# Reading a minibinder interface on the cyclin-dependent kinases regulatory subunit

The starting design is a helical minibinder of 90 residues that lays its first helix across the strands and neighboring loops of its target, the cyclin-dependent kinases regulatory subunit.

Target sequence: MSHTQIYYSDKYNNEEFEYQHVMLPKDIAKLVPKTHLMSESEWRNLGIQQSQGWVHYMIHEPEPHILLFQRPLPKKPKK

Starting binder sequence: SPFHQIYLLFFILLLESKKVRKFAKENGLEEVAEILIKAAKGSAKDLKKALKKLRKKGYKKEFKKILRFIRKNLNMPERAIKYLEKIIDQ

The predicted pose of the binder on its target:
């Protein structure tokens, strides 16, 4: 089902974190808490399916149906 | 929409990358970066307006310098890079 399903962006990264954003359909977006960043169990209960280690790290206030996730990249040796 | 996703990838990398912000400062691209960072805190409409503003101000080459730096130094999907190049060239 096309535009009524949860959409998962391509993954992208800076040097420290990998990122993915997730766009929720309207009905699911209404269930997103406005007062806190969601725990893993909270966003999994919305039906979001991601591998381990992803953290809901920031609220994009103008578009609250878009959830922003980050996950640490593997450590790099100090140079 | 794919359009909106591409804008978000770019702006999240701009906001969350110290290297991109440092590159802009060191290469005289502060006005371009400021316009983009301000828009990144808004919606997709604000992102489109920022690109249009950059075109009107003649900052096409400067925007492409930032985009090229992202391509070389960070991981951003090639399709997103090509799309942004298409938009700024309009």
């Amino acid at each position: 089902m096309s535009h009524t399903q949860i959409y998962y962006s391509d993954k992208y990264n800076n040097e420290e974190f990998e990122y993915q954003h997730v766009m929720l359909p309207k009905d699911i977006a209404k269930l997103v808490p406005k007062t806190h960043l969601m725990s893993e169990s909270e966003w999994r209960n919305l039906g979001i399916q991601q591998s381990q280690g992803w953290v809901h790290y920031m609220i994009h206030e103008p578009e609250p149906h878009i959830l922003l996730f980050q996950r640490p990249l593997p450590k790099k040796p100090k140079k | 929409s794919p359009f909106h996703q591409i804008y978000l990838l770019f702006f999240i990398l701009l906001l969350e990358s110290k290297k991109v912000r440092k590159f802009a400062k060191e290469n005289g691209l502060e006005e371009v970066a400021e316009i983009l960072i301000k828009a990144a805190k808004g919606s997709a409409k604000d992102l489109k307006k920022a690109l249009k503003k950059l075109r009107k101000k003649g900052y096409k080459k400067e925007f492409k310098k930032i985009l090229r730096f992202i391509r070389k130094n960070l991981n951003m999907p090639e399709r997103a890079i090509k799309y942004l190049e298409k938009i700024i060239d309009q």

Along that helix, Gln5, Leu8, Leu9, Ile12 and Leu13 cover a patch that includes the target's Tyr12, Tyr19, His21, Met23, Ile66 and Leu68. Farther along the binder, Asn75 hydrogen-bonds to target Asn13, and Arg79 forms a salt bridge with target Asp10. Every structure and every verdict on binding here comes from prediction, not measurement.

Each variant is built on the best design so far, the incumbent, and compared with it.

## 1. What does changing Arg79 to Lys do?

The model sees no real difference. From the binder's fifth helix, lysine makes the same salt bridge to target Asp10 that arginine does, which suggests that either positive side chain serves here. The starting design remains the incumbent.

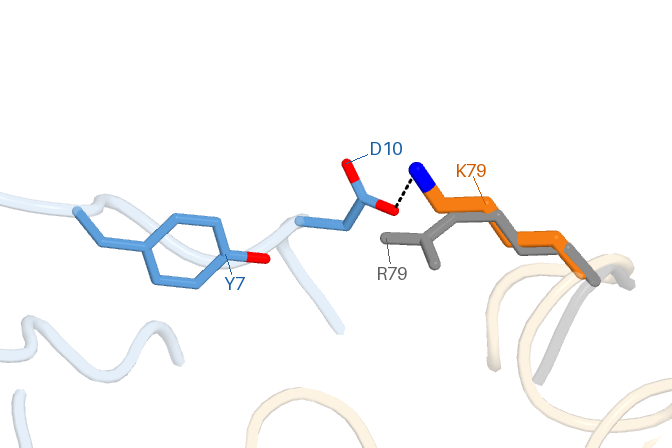
Arg79 to Lys near target Tyr7 and Asp10, with the old side chain in gray, the new one in orange and target residues in blue. Throughout, dashed lines are the polar contacts of just the one model drawn; only those that persist from model to model count as bonds in the text.

## 2. How does Ile12 to Met compare?

This replacement is computed to be about neutral and is not kept. In the first helix, Ile12 rests against target Tyr12, Tyr19 and Leu68. Methionine is also hydrophobic, though more flexible, but its placement is too uncertain to say whether it fills the same space.

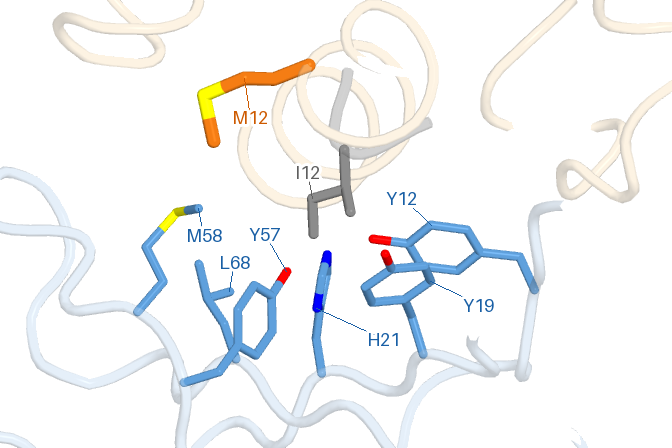
Ile12 to Met among target Tyr12, Tyr19, His21 and Leu68.

## 3. What happens with Glu16 to Trp and Gly42 to Gln?

By the model, this variant is less likely to bind, so the incumbent stays. Glu16, in the first helix, lies against target Tyr19 and has a backbone hydrogen bond with Asn14, while the binder's loop residue Gly42 has one with target His60. Neither new residue is placed reliably. Added bulk may be the trouble, but the cost cannot be assigned to either replacement.

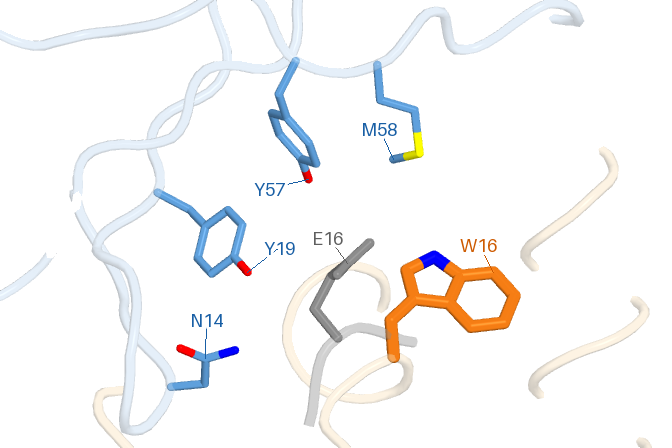
Glu16 to Trp, overlaid on the incumbent's pose, with target Asn14, Tyr19, Tyr57 and Met58.

## 4. Does pairing Leu8 to Tyr with Arg79 to Lys matter?

Predicted binding stays about level, and the pair is set aside. Leu8, in the first helix, touches target His21 and Ile66, whereas tyrosine finds no lasting partner. Binder His4 also loses its hydrogen bond to target Glu63, while Lys79 keeps the bridge to Asp10. The contacts do not explain why these losses go unpenalized.

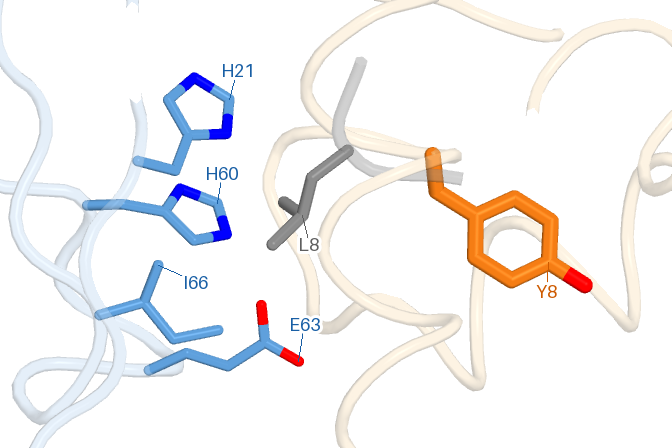
Leu8 to Tyr beside target His21, His60, Glu63 and Ile66.

## 5. What about Leu13 to His with Arg79 to Tyr?

The computed result is a tie, which leaves the incumbent in place. Leu13, in the first helix, sits against target Tyr12 and Asn13, and histidine makes that position more polar. Tyrosine lacks the charge that pairs Arg79 with target Asp10. With neither new side chain clearly positioned, any compensating contacts are unknown.

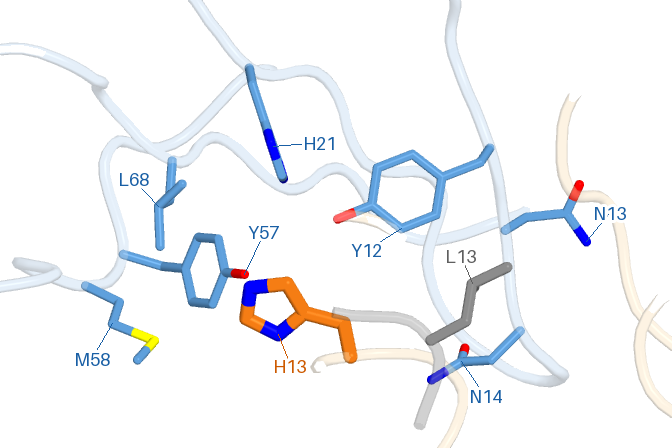
Leu13 to His, with target residues including Tyr12, Asn13 and Asn14.

## 6. How do His4 to Lys and Gly42 to Val fare?

The variant is modelled as about equally likely to bind, and neither replacement carries forward. His4, early in the first helix, hydrogen-bonds to target Glu63, and Gly42 has its backbone bond with target His60. Lysine could in principle pair with a glutamate, and valine restricts a loop more than glycine does, but the prediction settles on no arrangement for either.

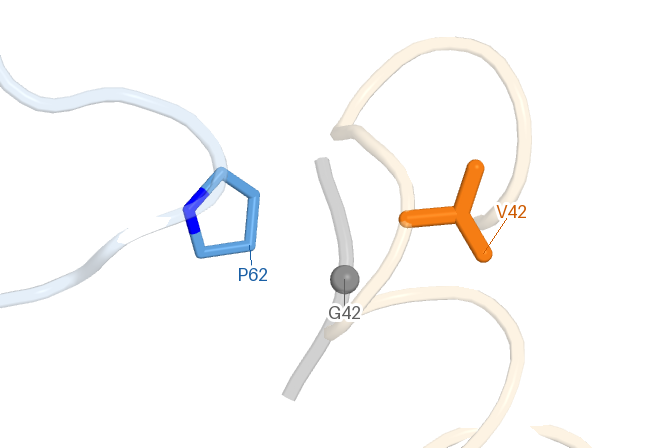
Gly42 to Val near target Pro62.

## 7. What follows from Ile12 to Leu and Lys19 to Glu?

Together they are computed to be unfavorable and are dropped. Leucine moves the branch point of the side chain that meets target Tyr12, Tyr19 and Leu68. Glutamate reverses the charge of Lys19, a first-helix residue that forms a salt bridge with target Glu15. Repulsion is a plausible cause, though the new geometry is uncertain and the leucine may contribute.

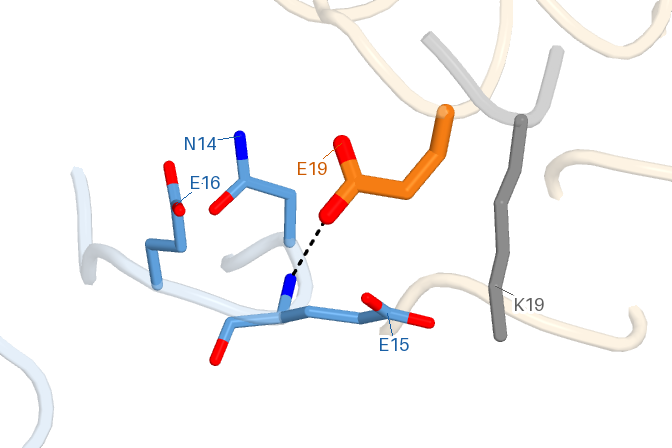
Lys19 to Glu near the target's Asn14, Glu15 and Glu16.

## 8. What do Leu8 to Ile and Phe10 to Lys do together?

By the model, this variant is far more likely to bind, and it becomes the incumbent. Both positions lie in the first helix. Where Leu8 meets target His21 and Ile66, Ile8 meets Tyr12. Phe10 has no consistent partner, but Lys10 lies against target His60, hydrogen-bonds to it and forms a salt bridge with Glu63.

The binder also shifts on the target. Its His4 gives up the hydrogen bond to Glu63 and takes over from Gln5 against target Tyr7 and Met23, while the binder's own Tyr7 reaches target His21. A long, positive side chain seems well suited to the target loop carrying His60 and Glu63, but neither replacement is tested alone, so the credit belongs to the pair.

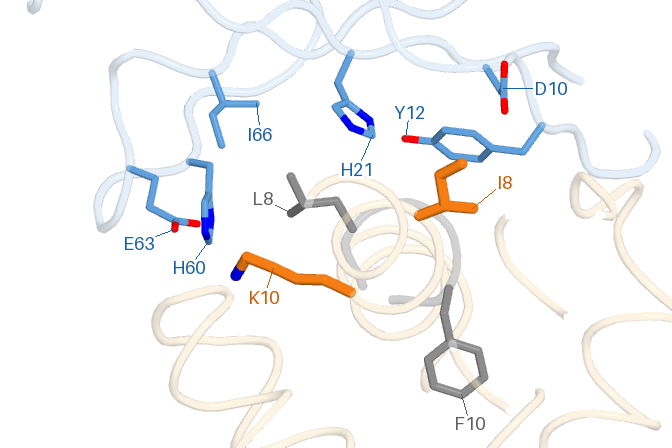
Leu8 to Ile and Phe10 to Lys, with target Tyr12, His21, His60, Glu63 and Ile66.

## 9. Where do Glu16 to Ser and Ser43 to Asn lead?

The combination is computed to be strongly unfavorable and is not adopted. In the incumbent, Glu16 hydrogen-bonds to target Asn14, and the loop residue Ser43 only grazes target Glu63. Serine may be too short to keep that bond, or asparagine may fit the loop poorly. Without a dependable pose, both ideas remain guesses.

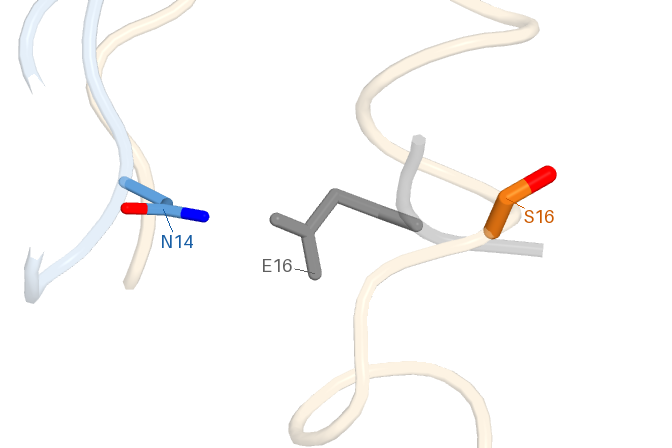
Glu16 to Ser beside target Asn14.

## 10. What does Lys19 to Glu do on its own?

Binding becomes far less likely in the model, so Lys19 stays. In this incumbent the lysine has no persistent target contact, and the glutamate cannot be placed with confidence, so direct contacts do not explain the result. Charge reversal might repel the target's acidic residues from a distance or unsettle the binder itself. Either would fit variant 7 as well.

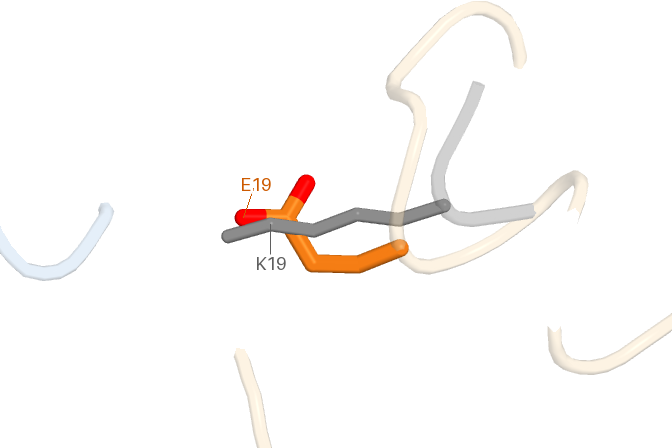
Lys19 to Glu, overlaid on the incumbent's pose, with no target residue close enough to draw.

## 11. How does Leu74 to Met fare?

This replacement is computed to be favorable and joins Ile8 and Lys10 in a new incumbent. From a binder loop, Leu74 touches target Asn13 and Asn14. Methionine keeps both and extends to Tyr12 and Tyr19, probably because its longer, flexible chain and polarizable sulfur suit aromatic rings. The gain comes even though binder Glu16 loses its hydrogen bond to target Asn14.

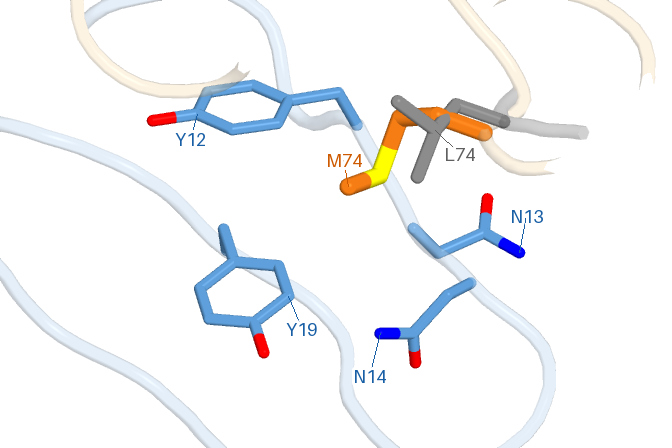
Leu74 to Met among target Tyr12, Asn13, Asn14 and Tyr19.

## 12. Does Phe3 to Tyr make a difference?

The prediction is essentially unchanged, and Phe3 is retained. Neither ring holds a contact with the target from this spot near the start of the first helix, so the added hydroxyl presumably has little to act on.

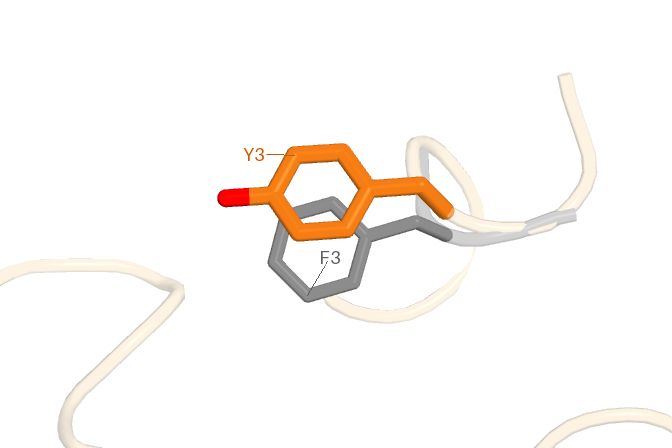
Phe3 to Tyr, with no target residue near enough to show.

## 13. What comes of Tyr7 to Val with Arg79 to Lys?

The model rates this variant about even with the incumbent, which stays. The binder's Tyr7, in the first helix, lies against target His21, Met23, Glu63 and Ile66 and hydrogen-bonds to Glu63. The smaller valine keeps only His21 and Ile66, while Lys79 preserves the bridge to target Asp10.

Other binder residues may make up the difference: Phe3 reaches target Met23, His4 hydrogen-bonds to target His21, and Ser43 settles against target Glu63.

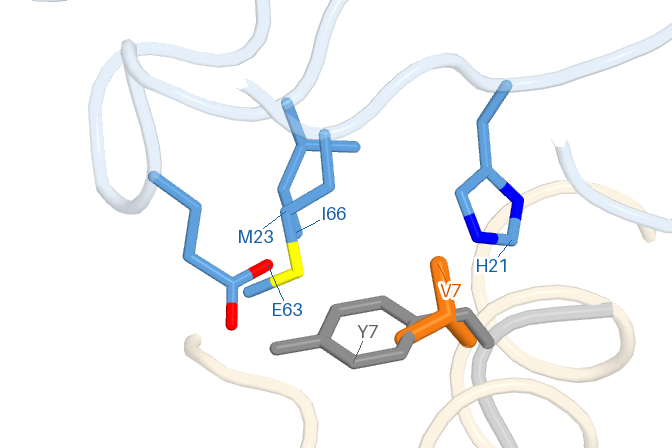
Binder Tyr7 to Val beside target His21, Met23, Glu63 and Ile66.

## 14. How do Phe11 to Ser and Ala40 to Glu compare?

The pair is computed to be unfavorable and is left behind. From the first helix, Phe11 spans target His21, His60, Ile66 and Leu68. Serine trades these for contact and a hydrogen bond with Tyr12. Position 40, in the second helix, only brushes target His60 as either alanine or glutamate.

Binder Phe3 and His4 gain contacts, while binder Tyr7 loses target Met23. Removing a large ring from a partly hydrophobic surface is a likely cost, although Glu40 may share the blame.

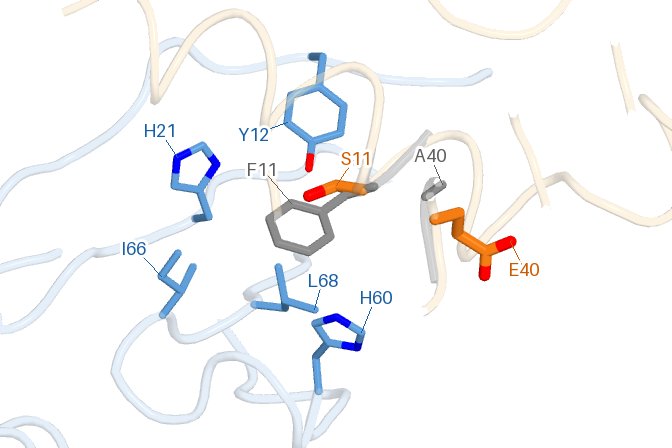
Phe11 to Ser and Ala40 to Glu, with target Tyr12, His21, His60, Ile66 and Leu68.

## 15. What happens with Phe11 to Gln and Leu15 to Phe?

This variant is much less likely to bind, by the model, and is not kept. Of Phe11's target partners, glutamine retains only Leu68. One helical turn along, Leu15 fits against target Tyr19 and Tyr57, but phenylalanine meets only Tyr19.

Although binder Phe3 and His4 again pick up contacts, binder Tyr7 loses target Met23 and its hydrogen bond to Glu63, and Met74 loses target Tyr12. This suggests a poorer fit across the central patch, with each replacement's share unresolved.

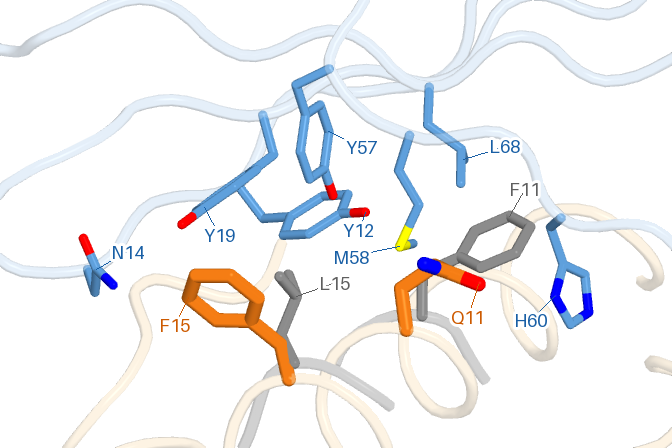
Phe11 to Gln and Leu15 to Phe, with target residues including Tyr19, Tyr57, His60 and Leu68.

## 16. What does changing Ala40 to Asn do?

The replacement is computed to be highly unfavorable, and the incumbent stands. Ala40 makes only glancing contact with target His60, and the asparagine's position is unresolved, so the contacts offer little explanation. A small, helix-favoring residue may be needed to support the binder's own structure, which would also be consistent with variant 14.

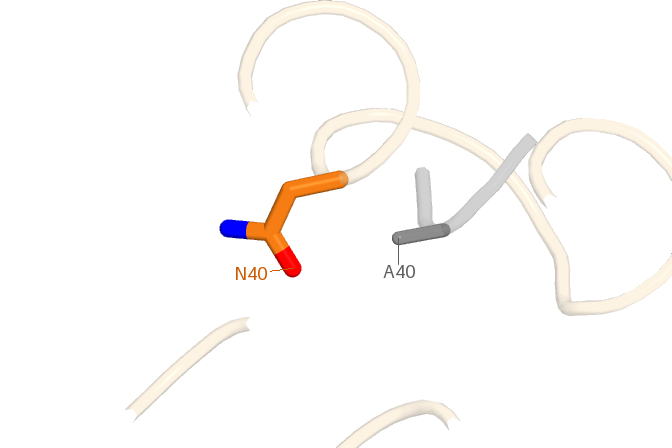
Ala40 to Asn, with no target residue close enough to appear.

## What does this target want from a binder?

The best design overall is variant 11, which carries Leu8 to Ile, Phe10 to Lys and Leu74 to Met. By the model, it is far more likely to bind than the start, and its interface is predicted with confidence.

Final binder sequence: SPFHQIYILKFILLLESKKVRKFAKENGLEEVAEILIKAAKGSAKDLKKALKKLRKKGYKKEFKKILRFIRKNMNMPERAIKYLEKIIDQ

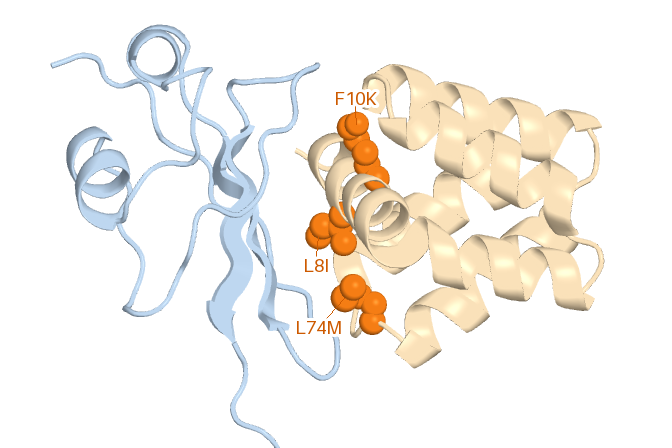
The whole final complex, with the target in pale blue, the binder in pale orange and side chains that differ from the start as orange spheres.

The predictions favor a hydrophobic face on the first helix: Ile8 and Ile12 against target Tyr12, Phe11 over target His21, His60, Ile66 and Leu68, and Leu15 against target Tyr19 and Tyr57. Beside it, the long, positive Lys10 hydrogen-bonds to target His60, and the binder's His4 and Tyr7 cover the area around target Met23.

They also favor a flexible hydrophobic residue at binder position 74, where methionine reaches the target's tyrosines. Next to it, Asn75 hydrogen-bonds to target Asn13, while Pro77 and Arg79 meet target Asp10. There appears to be some freedom at binder positions 3, 7 and 79.

The predictions argue against a negative charge at position 19 and against asparagine in place of the small Ala40, even though neither position makes much direct contact. On the less direct evidence of paired replacements, they also discourage making Phe11 polar, enlarging Leu15 or exchanging Glu16 for serine or tryptophan.